# Side-chain edits to a minibinder against a DUF302 protein

The site on this DUF302 domain-containing protein from Actinomycetes poses a mixed chemical problem: a binder must cover nonpolar surface while accommodating lysines, arginines and glutamates that are costly to separate from water. The starting design is a helical minibinder of 75 residues. All structures are modelled, and every binding outcome is predicted from them rather than measured.

Target sequence: MFYREQHEMTRIDIFTGVPFDQFVTALEKAAPPVDRAVFAKIAESGGDWNDVLAAAAENAPNELMVYGKIDATELFSVAGHHTRAIEYLIGNHVIAETMFRHDPKALLYAPLRMLVHSDGDGNAVFTMDQPGPAFDSLGIDEVSKVGEGLDRKVVNLLRVAGVEVEEAFA

Starting binder sequence: MSFLEEYIEDKVEEARDDFKLLFPDLATEENEKIVEERMRKFLREAYEEEGQISVPAVAIYREFQKIVEELKEAQ

## 1. E6W/S54H

Variant E6W/S54H shows a large predicted loss in affinity against the starting design. Binder Glu6, in helix 1, originally forms a salt bridge with target Arg152, while binder loop residue Ser54 grazes the surface. Both replacements add bulk, but the variant cannot be placed reliably, so the cause is unresolved.

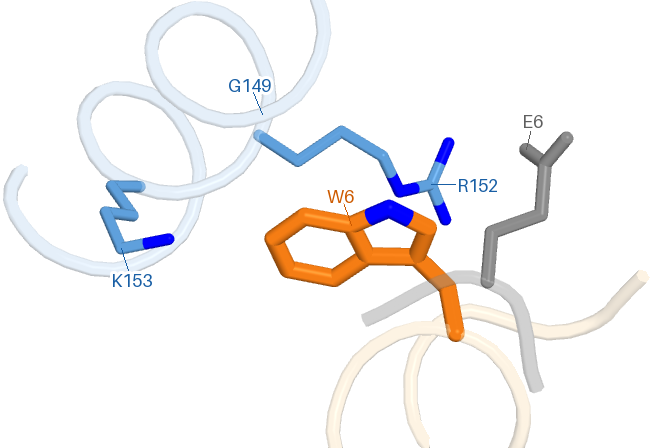
E6W, with the old side chain gray, the new one orange, and target Gly149, Arg152 and Lys153 blue. These views use one predicted model apiece and draw its polar contacts as dashes; the text counts only contacts that most of the models share.

## 2. A57N/Y61Q

The complex bearing A57N/Y61Q is predicted to be far looser than with the running best. In binder helix 3, Ala57 lies against target Ala57 and Pro61, while Tyr61 covers target Leu53, Ala54 and Ala57 and hydrogen-bonds to Asn50. Polar amides plausibly suit this nonpolar patch poorly, although no dependable structure emerges.

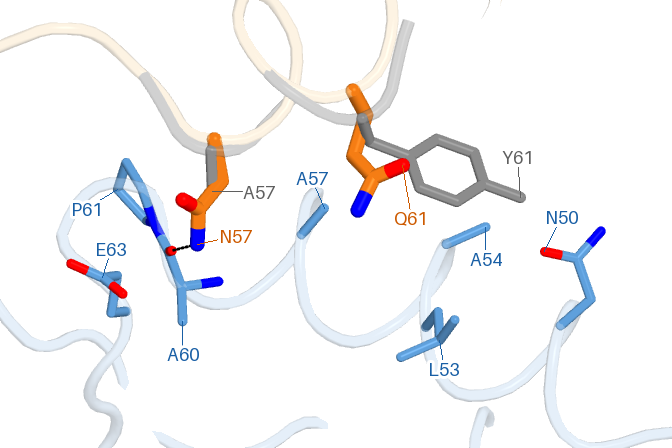
A57N/Y61Q beside target Asn50, Leu53, Ala54, Ala57 and Pro61.

## 3. F3Y/P56L

With F3Y/P56L, the binder is predicted to fall far below the running best. In helix 1, Tyr3 retains the packing of Phe3 against target Arg152, Val155 and Glu166 and adds hydrogen bonding to the target backbone. Binder loop position 56 still only brushes target Pro61. The penalty may be indirect, since binder Tyr7 loses target Asn156 and binder Ile53 stops packing against target Arg159.

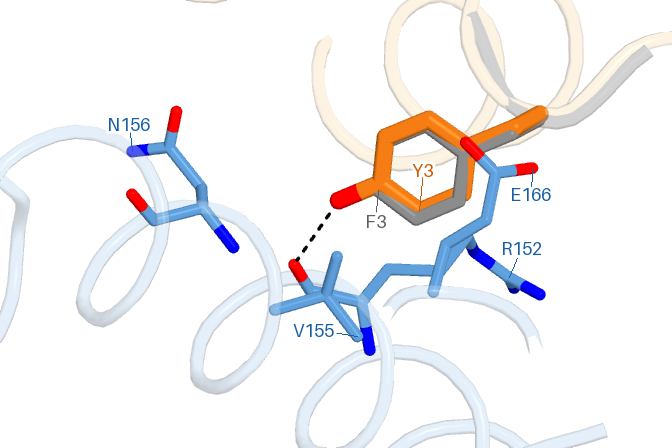
F3Y among target Arg152, Val155, Asn156 and Glu166.

## 4. E6D/Y61E

The predicted effect of E6D/Y61E is much weaker binding. The binder's shorter Asp6 touches target Arg152 without a salt bridge, and its Glu61 gives up the tyrosine's packing and hydrogen bond. A carboxylate is probably a poor cover for target Leu53 and the neighbouring alanines.

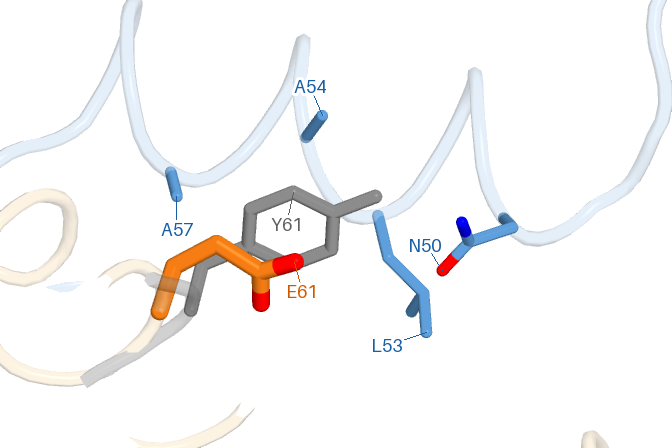
Y61E facing target Asn50, Leu53, Ala54 and Ala57.

## 5. D10A/E13M

D10A/E13M is expected to weaken binding greatly. Along binder helix 1, Asp10 and Glu13 pair with target Arg152 and Lys145, respectively. The nonpolar replacements lose these bridges, and binder Glu6 also leaves target Arg152, suggesting that charge pairing holds this stretch in place.

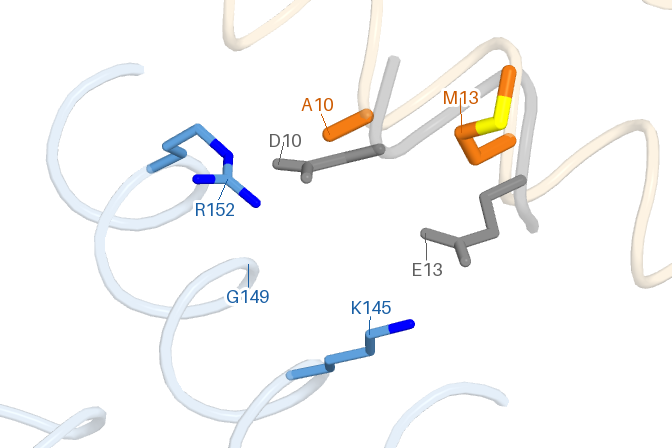
D10A/E13M opposite target Lys145, Gly149 and Arg152.

## 6. E6R/D10S

Variant E6R/D10S shows a large computed loss in affinity. Binder Arg6 pairs with target Glu166, and binder Ser10 hydrogen-bonds to target Arg152. These contacts apparently cannot replace that arginine's acidic partners. The starting design remains the running best.

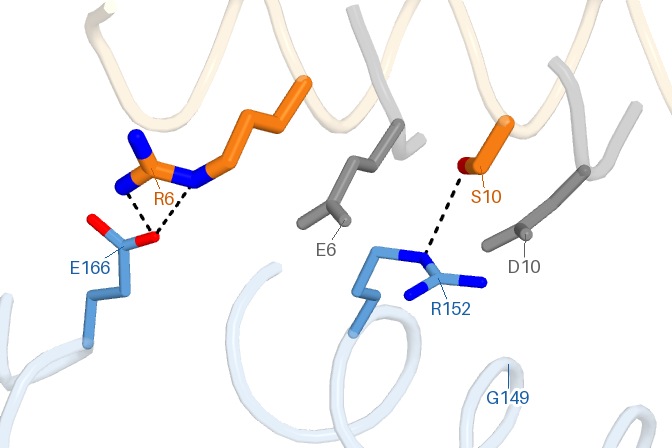
E6R/D10S with target Gly149, Arg152 and Glu166.

## 7. L21F/V58N

The complex bearing L21F/V58N is predicted to be tighter than with the running best. In binder helix 1, Phe21 rests against target Trp49 and Arg101, which leucine scarcely reaches. In helix 3, Asn58 keeps valine's packing against target Ala57 and Glu58 and adds a hydrogen bond to the glutamate. Either the broader ring or the new bond could outweigh the lost hydrogen bond between binder Gln65 and target Asn50. Both edits are carried forward.

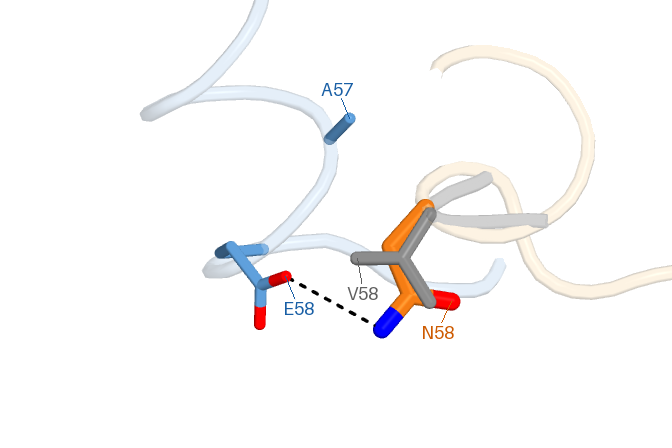
V58N beside target Ala57 and Glu58.

## 8. E6Q/V55Q

With E6Q/V55Q, the binder is predicted to underperform the running best. Its Gln6 still lies against target Arg152, but a hydrogen bond replaces the salt bridge. Binder loop position 55 remains marginal to target Pro61. Lost charge pairing or altered loop preferences could be responsible.

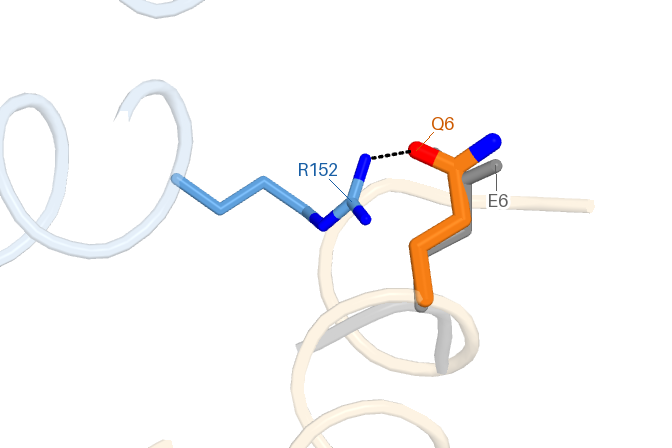
E6Q next to target Arg152.

## 9. L22Q/S54T

The computed effect of L22Q/S54T is far weaker binding. Binder Leu22, late in helix 1, sits against target Trp49 and Asn50. Glutamine loses that fit, and binder Phe21 and Asp18 lose their packing against target Trp49 and Leu53, respectively. Binder Thr54 remains peripheral, so disrupted nonpolar packing seems the likelier cause.

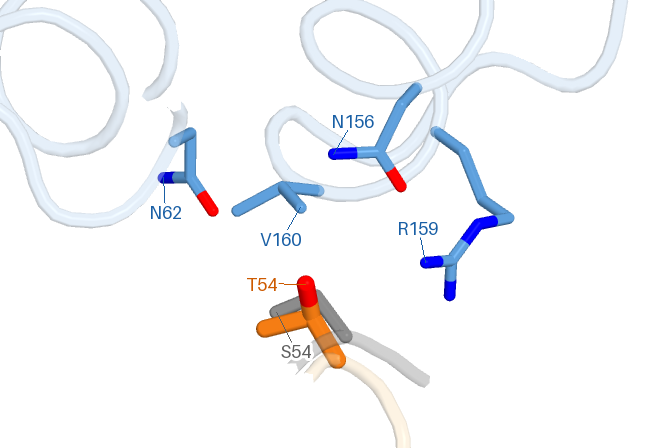
S54T near target Asn62, Asn156, Arg159 and Val160.

## 10. D10Y/P56L

D10Y/P56L is expected to weaken binding sharply. Tyrosine removes the charge that pairs binder Asp10 with target Arg152, and leucine removes a proline's restraint on the binder loop. Either could matter, but the modelled complex is too uncertain to show new contacts.

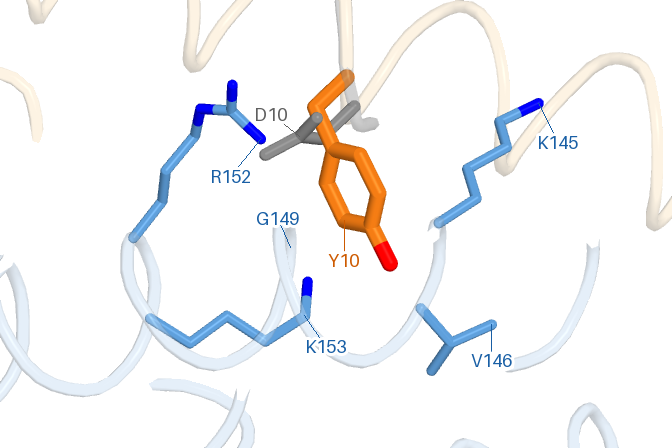
D10Y among target Lys145, Gly149, Arg152 and Lys153.

## 11. E6L/F21L

Variant E6L/F21L shows essentially no predicted change in affinity and is not retained. Binder Leu6 lies against target Arg152 without a salt bridge, while binder Leu21 again scarcely reaches target Trp49 and Arg101. Both edits may be nearly neutral, or nonpolar packing at position 6 may offset the missing ring.

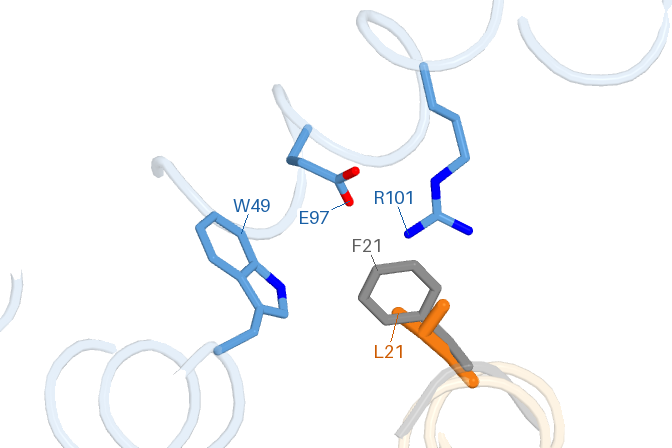
F21L beside target Trp49, Glu97 and Arg101.

## 12. F3H/I53E

The complex bearing F3H/I53E is expected to be looser than with the running best. The binder's more polar His3 loses the packing against target Arg152 and Val155. In the binder loop, Glu53 forfeits isoleucine's packing and backbone hydrogen bond with target Arg159 and gains no salt bridge. Opposite charge alone appears insufficient here.

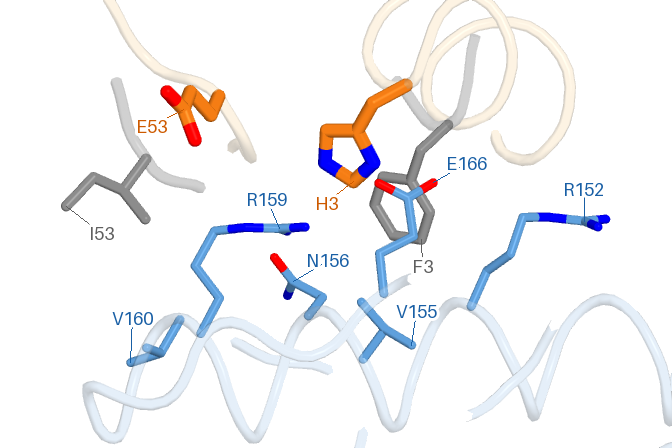
F3H/I53E with target Arg152, Val155, Arg159 and Glu166.

## 13. E6M/S54P

With E6M/S54P, the binder is predicted to outperform the running best. Its Pro54 settles against target Asn62, Asn156 and Val160, which serine only skims, and may stiffen the loop. Binder Met6 keeps the packing against target Arg152 without the salt bridge. Binder Phe3 gains target Asn156, although binder Tyr7 loses contacts. Improved nonpolar fit is plausible, but neither edit is isolated. Both are carried forward.

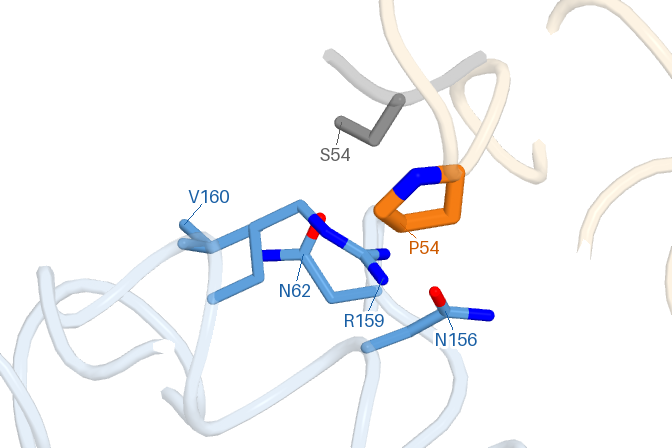
S54P with target Asn62, Asn156, Arg159 and Val160.

## 14. E13K/P56M

The predicted effect of E13K/P56M is much weaker binding. Binder Lys13 bridges to target Glu142 but now lies against the like-charged Lys145. Binder Met56 gains packing against target Pro61, while binder Pro54 loses target Asn62. Charge reversal, a more flexible loop, or both may outweigh the new contacts.

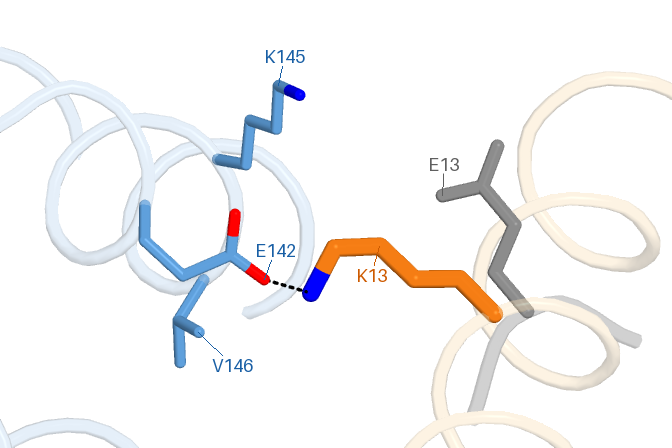
E13K near target Glu142, Lys145 and Val146.

## 15. E13D/L22V

E13D/L22V is expected to strengthen binding. Binder Asp13 preserves the bridge to target Lys145 and adds packing, while binder Val22 maintains contact with target Trp49 and Asn50. Nearby, binder Phe21 and Phe23 reach target Glu97 and Asn50, respectively. Shorter side chains of the same character may let helix 1 seat more closely. Both edits are carried forward.

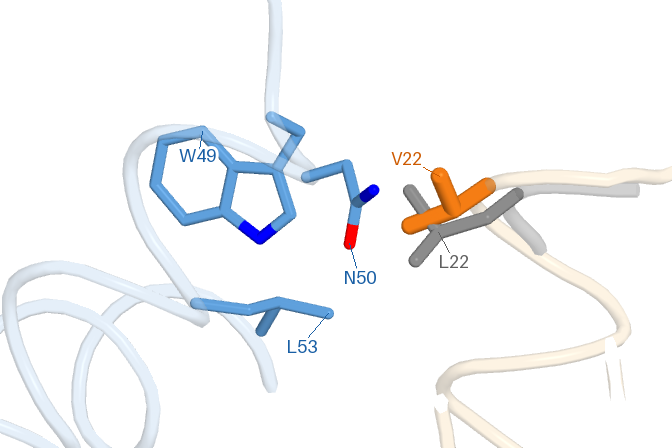
L22V beside target Trp49, Asn50 and Leu53.

## 16. E14Q/Y61M

Variant E14Q/Y61M shows a large predicted loss in affinity. Neutralizing binder Glu14, in helix 1, relieves a like-charge approach to target Glu63 but sacrifices a bridge to target Lys153. Binder Met61 retains target Leu53 and Ala57 but loses Ala54 and the hydrogen bond to Asn50. Either change could account for the result.

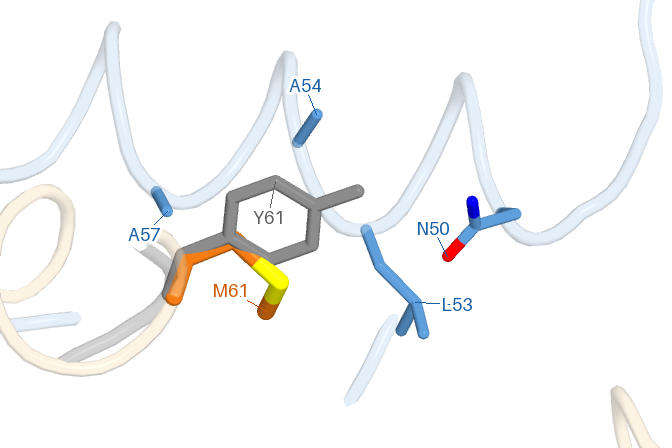
Y61M facing target Asn50, Leu53, Ala54 and Ala57.

## 17. D10N/P54N

The complex bearing D10N/P54N is predicted to be far looser than with the running best. Binder Asn10 resembles aspartate in shape but cannot form its salt bridge with target Arg152. Binder Asn54 trades proline's packing for a hydrogen bond to target Asn62, apparently too little compensation.

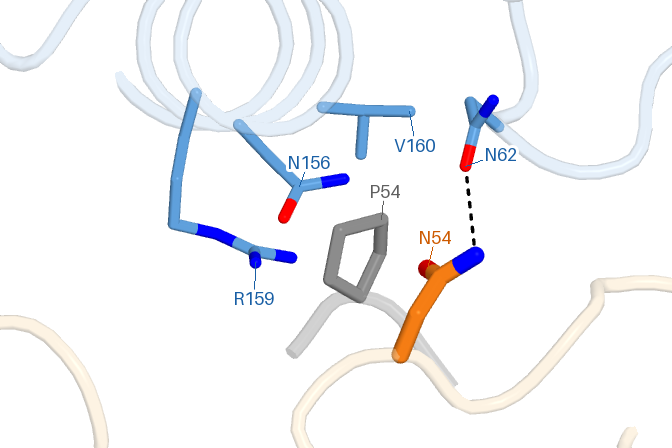
P54N near target Asn62, Asn156, Arg159 and Val160.

## What the target wants from a binder

The overall best is variant 15, which carries E6M/E13D/L21F/L22V/S54P/V58N and is predicted to bind far more strongly than the start.

Final binder sequence: MSFLEMYIEDKVDEARDDFKFVFPDLATEENEKIVEERMRKFLREAYEEEGQIPVPANAIYREFQKIVEELKEAQ

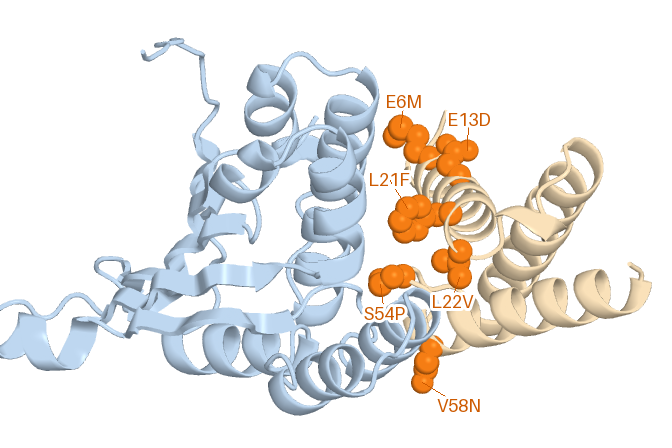
The final complex, with the target pale blue, the binder pale orange and side chains that differ from the start as orange spheres.

Because every variant pairs edits, preferences at single positions are inferences. The predictions favor acids at binder positions 10, 13 and 14, facing target Arg152, Lys145 and Lys153, respectively. Binder position 6 can do without its charge when methionine or leucine lies along target Arg152.

Around these bridges, the predictions favor fitted packing: binder Phe3 against target Val155, binder Val22 and possibly Phe21 against target Trp49, and binder Pro54 against target Val160. In binder helix 3, small Ala57 and aromatic, hydrogen-bonding Tyr61 suit the target's leucine and alanine patch. The value of binder Asn58 is less certain, as its contacts do not persist in the final model.

The binder edits to avoid, on these predictions, are neutralizing or reversing the acids at 10, 13 and 14, making positions 3, 22, 53 or 57 more polar, and replacing Tyr61. Binder Pro56 also seems worth keeping: it hardly contacts the target, yet every variant lacking it is predicted to bind much more weakly.